The binder covers a patch of archaeal adenosylmethionine decarboxylase where strands, loops and short helical stretches meet, mixing nonpolar side chains with exposed backbone and a few charges. It is a 63-residue minibinder that contacts this surface mainly through two helices. All structures and binding effects described here are predictions; none is measured.

Target: MKSMRPMSSASDGKGLIPRGFHVHLDCVGYMPPATDDHSWILELMREAVRNSHAREVHAHVVPFDGSVSPPGFAAVVLIDESHVTAHCYSDRGLLAIDAFTCGMTEPEAIIDHLLQSITKEIPTLQVVNRNRTARFLHDNGIESP

Starting binder: SAFFGGFEDPELERRYEALMDDYAEVRRRLAAGGLSPEEEAAAIARKDRIEAQLMEVMRERRQ

Structure prediction before any mutation:
């Protein structure tokens, strides 16, 4: 498995080879379907990881009632390859989600499944920004840092 | 965020923000409890209308 060149799409740039990719989505039109939407979102994140080659290590969500942080939540699923996160400002209808993977799992496999699951329940949700970033760029993936 | 940079049309942005304000209010009413069955049904119907209006706003944003 080692020594092969795994990420052909990024190698076309100036000889740099990434060791991972990060996909970020910014969404508007988020409308909580229930008061415990934070738990529901976390479970959808966990389901998206289970539907991929990635392995969950830890999952947690913190709801915010507006007393210190604006109403919403912050959620994370840690995976062997890095993470999946979500952050929500419920009163503004804002949802930010991302997946970062450094192994055989493409982050799109997680983030696109998650987005589909959310929009199935929240049809008003719309992605207004999507970005894919190559991470851990290096000259030669074989040599140790 | 997207809400700060996702709308080019100021009128459309104002409609979106007004809908989000209304939605937060109806959510607070439903969460507080103490509504009669008729009041709860009316609040749910208003919530559904807000969702439909937001869908129209989002469709206009795309076009």

Each step changes the binder and is compared with the reference, the best design so far.

## Step 1: R27W and R62L

Problem: Do R27W and R62L together favour or disfavour binding?

Solution: They are predicted to disfavour it strongly. In the reference, R27 in helix 1 rests on target P32 and forms a salt bridge with target D91, while R62 in helix 2 lies against target Q126. The variant cannot be placed reliably on the target, and neither change can be blamed alone.

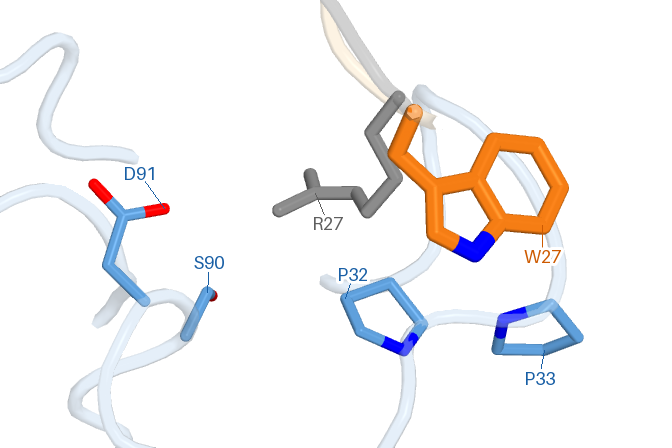
R27W, overlaid on the earlier pose near target P32 and D91, with the old side chain gray, the new one orange and target residues blue. Throughout, dashed lines are the polar contacts of just the one model drawn; only those that persist from model to model count as bonds in the text.

## Step 2: R27K

Problem: Should I expect R27K to leave binding intact, or alter it?

Solution: Expect it to stay about intact. Lysine keeps the charge but only grazes target P32, S90 and D91, so the salt bridge seems dispensable. The reference stays.

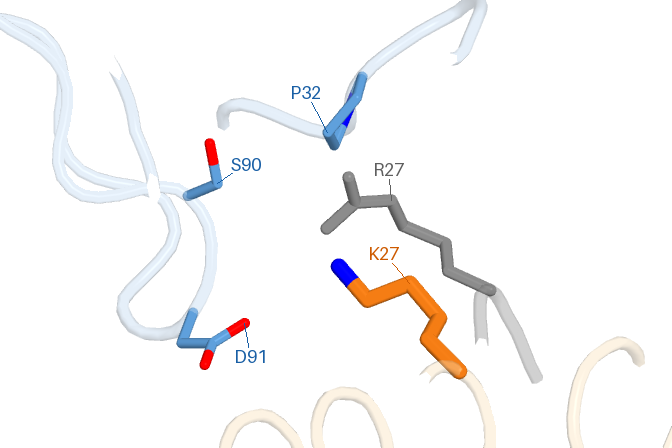
R27K beside target P32, S90 and D91.

## Step 3: K47R

Problem: Would ordering K47R give me a better binder than I have now?

Solution: Yes, a better one is predicted, and K47R joins the reference. Neither side chain at this helix 2 position touches the target steadily, and binder R61 loses contact with target V128. The contacts do not explain the gain.

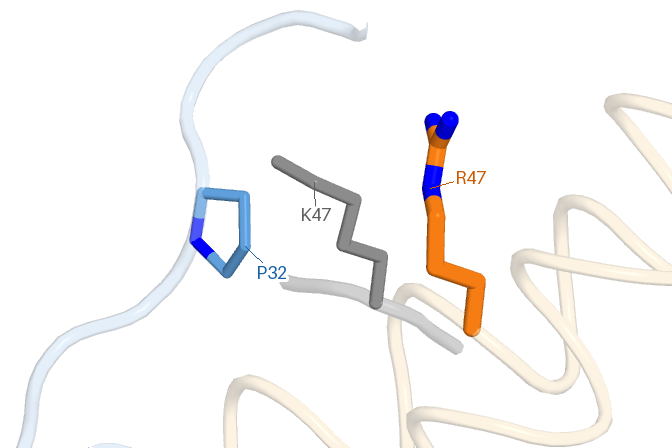
K47R with target P32.

## Step 4: F4I and G5P

Problem: Do F4I and G5P favour or disfavour binding?

Solution: Together they favour predicted binding, and both are kept. In the binder's opening loop, isoleucine lies against target L94 as phenylalanine did, and proline brushes target V28 and V128, where glycine had no steady contact. Binder Y23 regains a hydrogen bond to target P32's backbone, and binder R27 trades its salt bridge for one to target A34's backbone. Proline may stiffen the loop, but the credit cannot be divided.

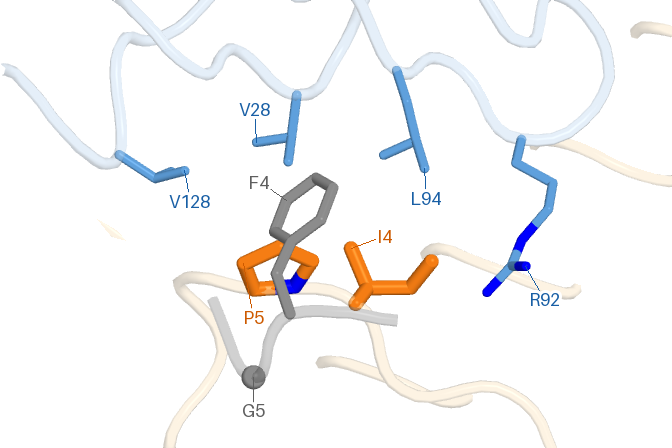
F4I and G5P near target V28, L94 and V128, with the old binder overlaid on the new pose.

## Step 5: M20A

Problem: Should I expect M20A to preserve binding, or alter it?

Solution: Expect it to be far worse. M20 reaches from helix 1 to target R92 and G93; with alanine, no dependable pose emerges. Methionine probably fills space over the glycine that a methyl group cannot.

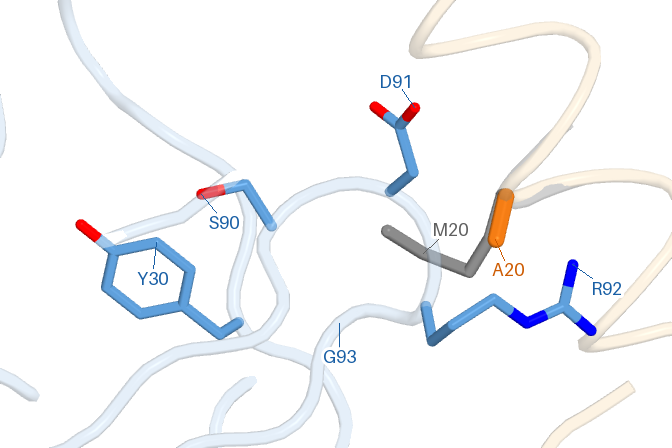
M20A facing target R92 and G93.

## Step 6: E17V

Problem: Would ordering E17V give me a better binder?

Solution: Yes, according to the prediction, and it enters the reference. E17 in helix 1 began with a salt bridge to target R92 but by now only skims it, as does valine. Binder I4 and Y16 gain packing against R92, so the smaller side chain may let its neighbours close in.

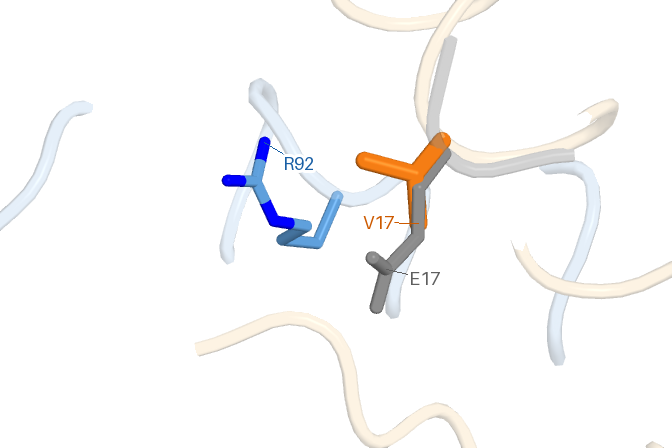
E17V beside target R92.

## Step 7: Y23H

Problem: Does Y23H favour or disfavour binding?

Solution: It is predicted to do neither, so the reference stands. Tyrosine in helix 1 covers target M31 and P32 and hydrogen-bonds to the P32 backbone; histidine keeps only the M31 contact. Binder R27 swaps target A34 for a salt bridge with target D91, which may compensate.

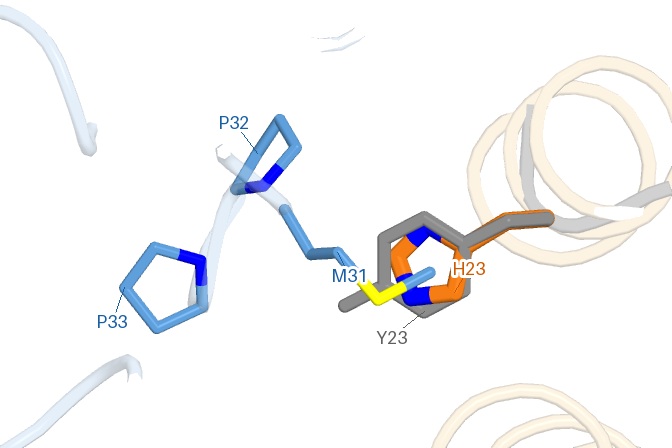
Y23H against target M31 and P32.

## Step 8: Y23L and R27E

Problem: Should I expect Y23L with R27E to leave binding intact?

Solution: No, expect a large loss. Leucine holds target M31 but not P32, and glutamate nearly leaves P32 and drops the bond to target A34. Histidine gave up the same contacts at position 23 harmlessly, so a negative charge near target D37 and D91 is a plausible cause, though it is not isolated.

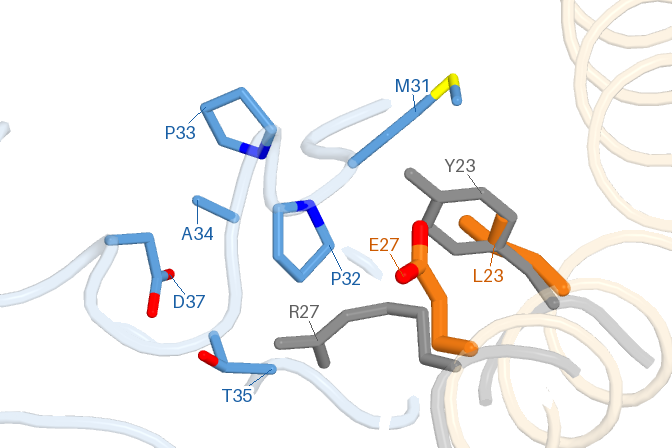
Y23L and R27E near target M31, P32, A34 and D37.

## Step 9: V17F

Problem: Would ordering V17F give me a better binder?

Solution: No, a much worse one is predicted. Phenylalanine presses on target R92, which valine hardly reaches, but binder I4 and Y16 lose their packing there. The ring seems to displace more useful contacts than it adds.

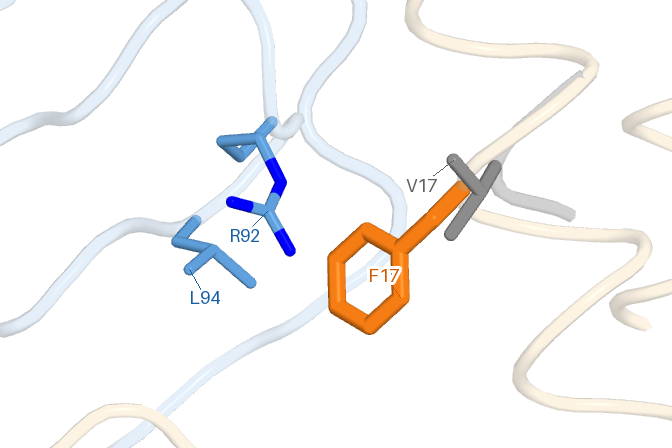
V17F near target R92 and L94.

## Step 10: V17L and M58L

Problem: Do V17L and M58L favour or disfavour binding?

Solution: The pair strongly disfavours modelled binding. L17, like valine, only grazes target R92. M58 in helix 2 spans target V28, G29, T124 and Q126; leucine keeps the last two and the backbone hydrogen bond to Q126. Its shorter reach may matter, but this step cannot separate the changes.

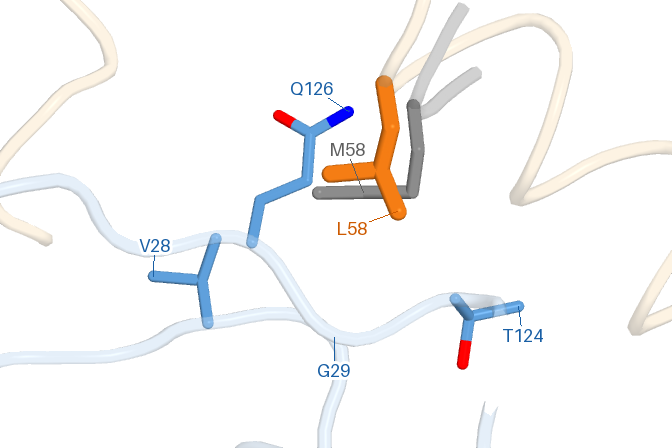
M58L among target V28, G29, T124 and Q126.

## Step 11: Y23H and R62E

Problem: Should I expect Y23H with R62E to preserve binding, or alter it?

Solution: Expect little difference; the reference stays. Histidine again keeps target M31 and releases P32, while binder R27 and R28 form salt bridges with target D91. Glutamate lies against target Q126 as arginine did, suggesting that charge matters little at position 62.

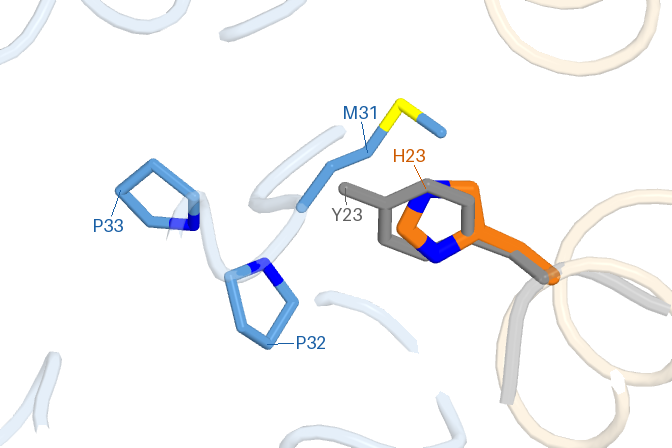
Y23H near target M31 and P32.

## Step 12: E8K and R61M

Problem: Would ordering E8K with R61M give me a better binder?

Solution: No, a worse one is predicted. Loop position 8 has no steady target contact either way. In helix 2, methionine replaces R61's hydrogen bond to target Q126 with packing on V28, Q126 and V128, while binder M58 loses target V28. The exchange may be a poor one, although E8K could also contribute.

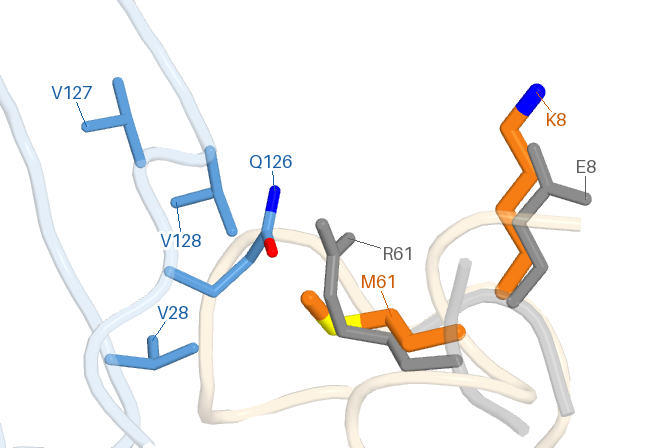
R61M and E8K, shown with target V28, Q126 and V128.

## Step 13: Y23H and M58L

Problem: Do Y23H and M58L favour or disfavour binding?

Solution: They disfavour it in the model. Histidine loses target P32, and leucine loses target V28 and G29. Since Y23H alone makes little difference, M58L is the likelier cause.

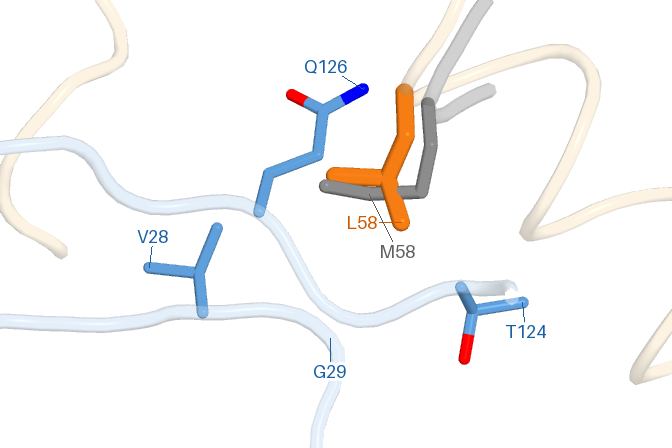
M58L facing target V28, G29, T124 and Q126.

## Step 14: D21G and R61Y

Problem: Should I expect D21G with R61Y to leave binding intact?

Solution: No, expect it to weaken. Glycine removes D21's salt bridge with target R92 and may loosen helix 1. Tyrosine rests on target Q126 and V128 without arginine's hydrogen bond, and binder M58 slips off target V28 and G29. Either change could be responsible.

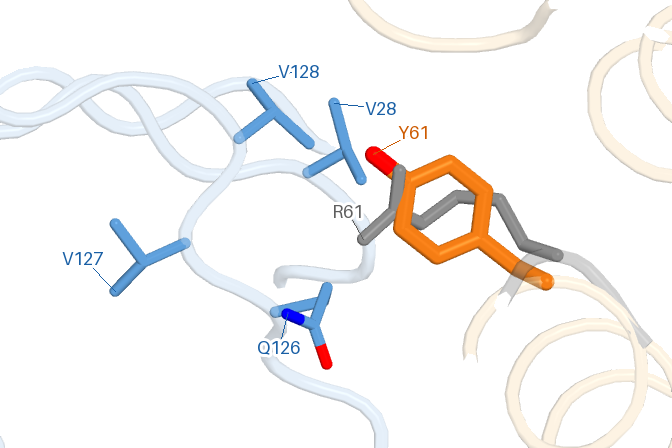
R61Y beside target Q126 and V128.

## Step 15: M20N and R61H

Problem: Would ordering M20N with R61H give me a better binder?

Solution: No, the prediction is far worse. Histidine retains a hydrogen bond to target Q126, but the shorter, polar asparagine touches target R92 without reaching G93. Binder Y23 and R27 also lose their bonds to the target backbone. The M20A result casts suspicion on M20N, without clearing R61H.

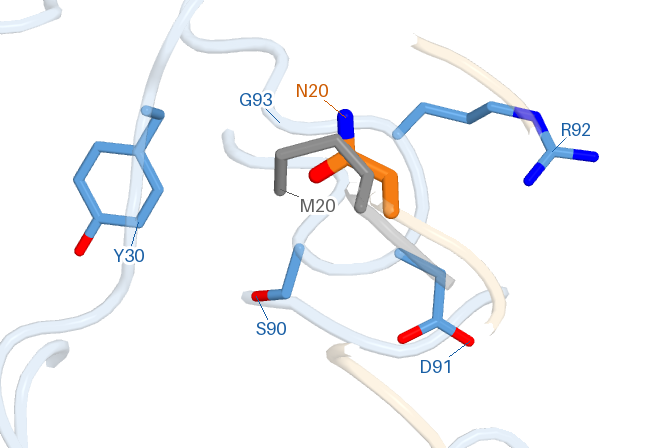
M20N near target R92 and G93.

## Step 16: M58L

Problem: Does M58L alone favour or disfavour binding?

Solution: It strongly disfavours predicted binding. Leucine again holds target T124 and Q126 but misses V28 and G29, and binder M55 loses target P123. Methionine's long, unbranched chain appears to bridge the two target strands in a way leucine cannot.

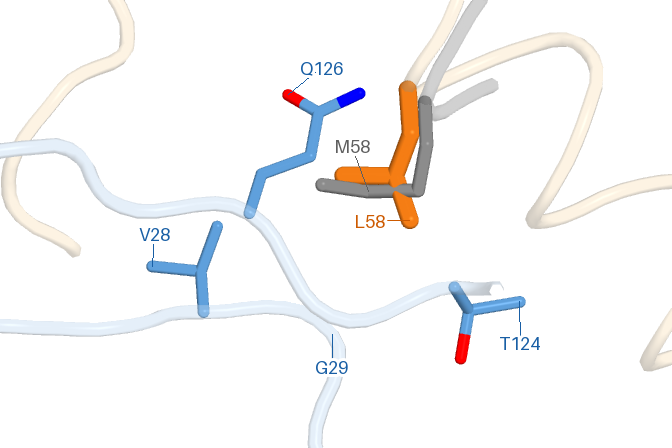
M58L with target V28, G29, T124 and Q126.

## What this target wants

The best design is the reference from step 6, carrying F4I, G5P, E17V and K47R. It has a confidently modelled interface and is predicted to bind far better than the start.

Final binder: SAFIPGFEDPELERRYVALMDDYAEVRRRLAAGGLSPEEEAAAIARRDRIEAQLMEVMRERRQ

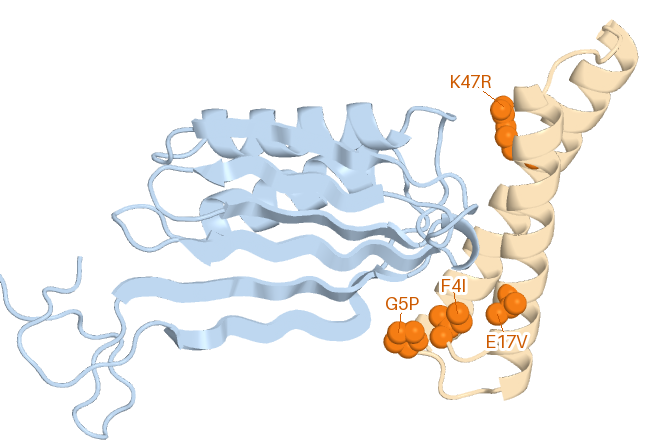
The final complex, with the target pale blue, the binder pale orange and side chains that differ from the start as orange spheres.

The predictions favour long, flexible, nonpolar side chains at two binder positions: M20 over target R92 and G93, and M58 across target V28, G29, T124 and Q126. Around them, binder Y16 hydrogen-bonds to the backbone of target G29, R92 and G93, while binder E51, L54 and M55 cover target M31, P123 and T124, though these four binder positions are never varied.

They also favour compact valine at binder position 17, the I4 and P5 pair in the loop and, for unclear reasons, R47. Position 23 accepts tyrosine or histidine, position 27 arginine or lysine, and position 62 apparently either charge. Binder D21 and R61 are worth keeping as polar partners for target R92 and Q126, on evidence from paired changes only.

The predictions argue against shortening M20, putting leucine at 58 or a bulky ring at 17 and, less certainly, placing an acid at 27.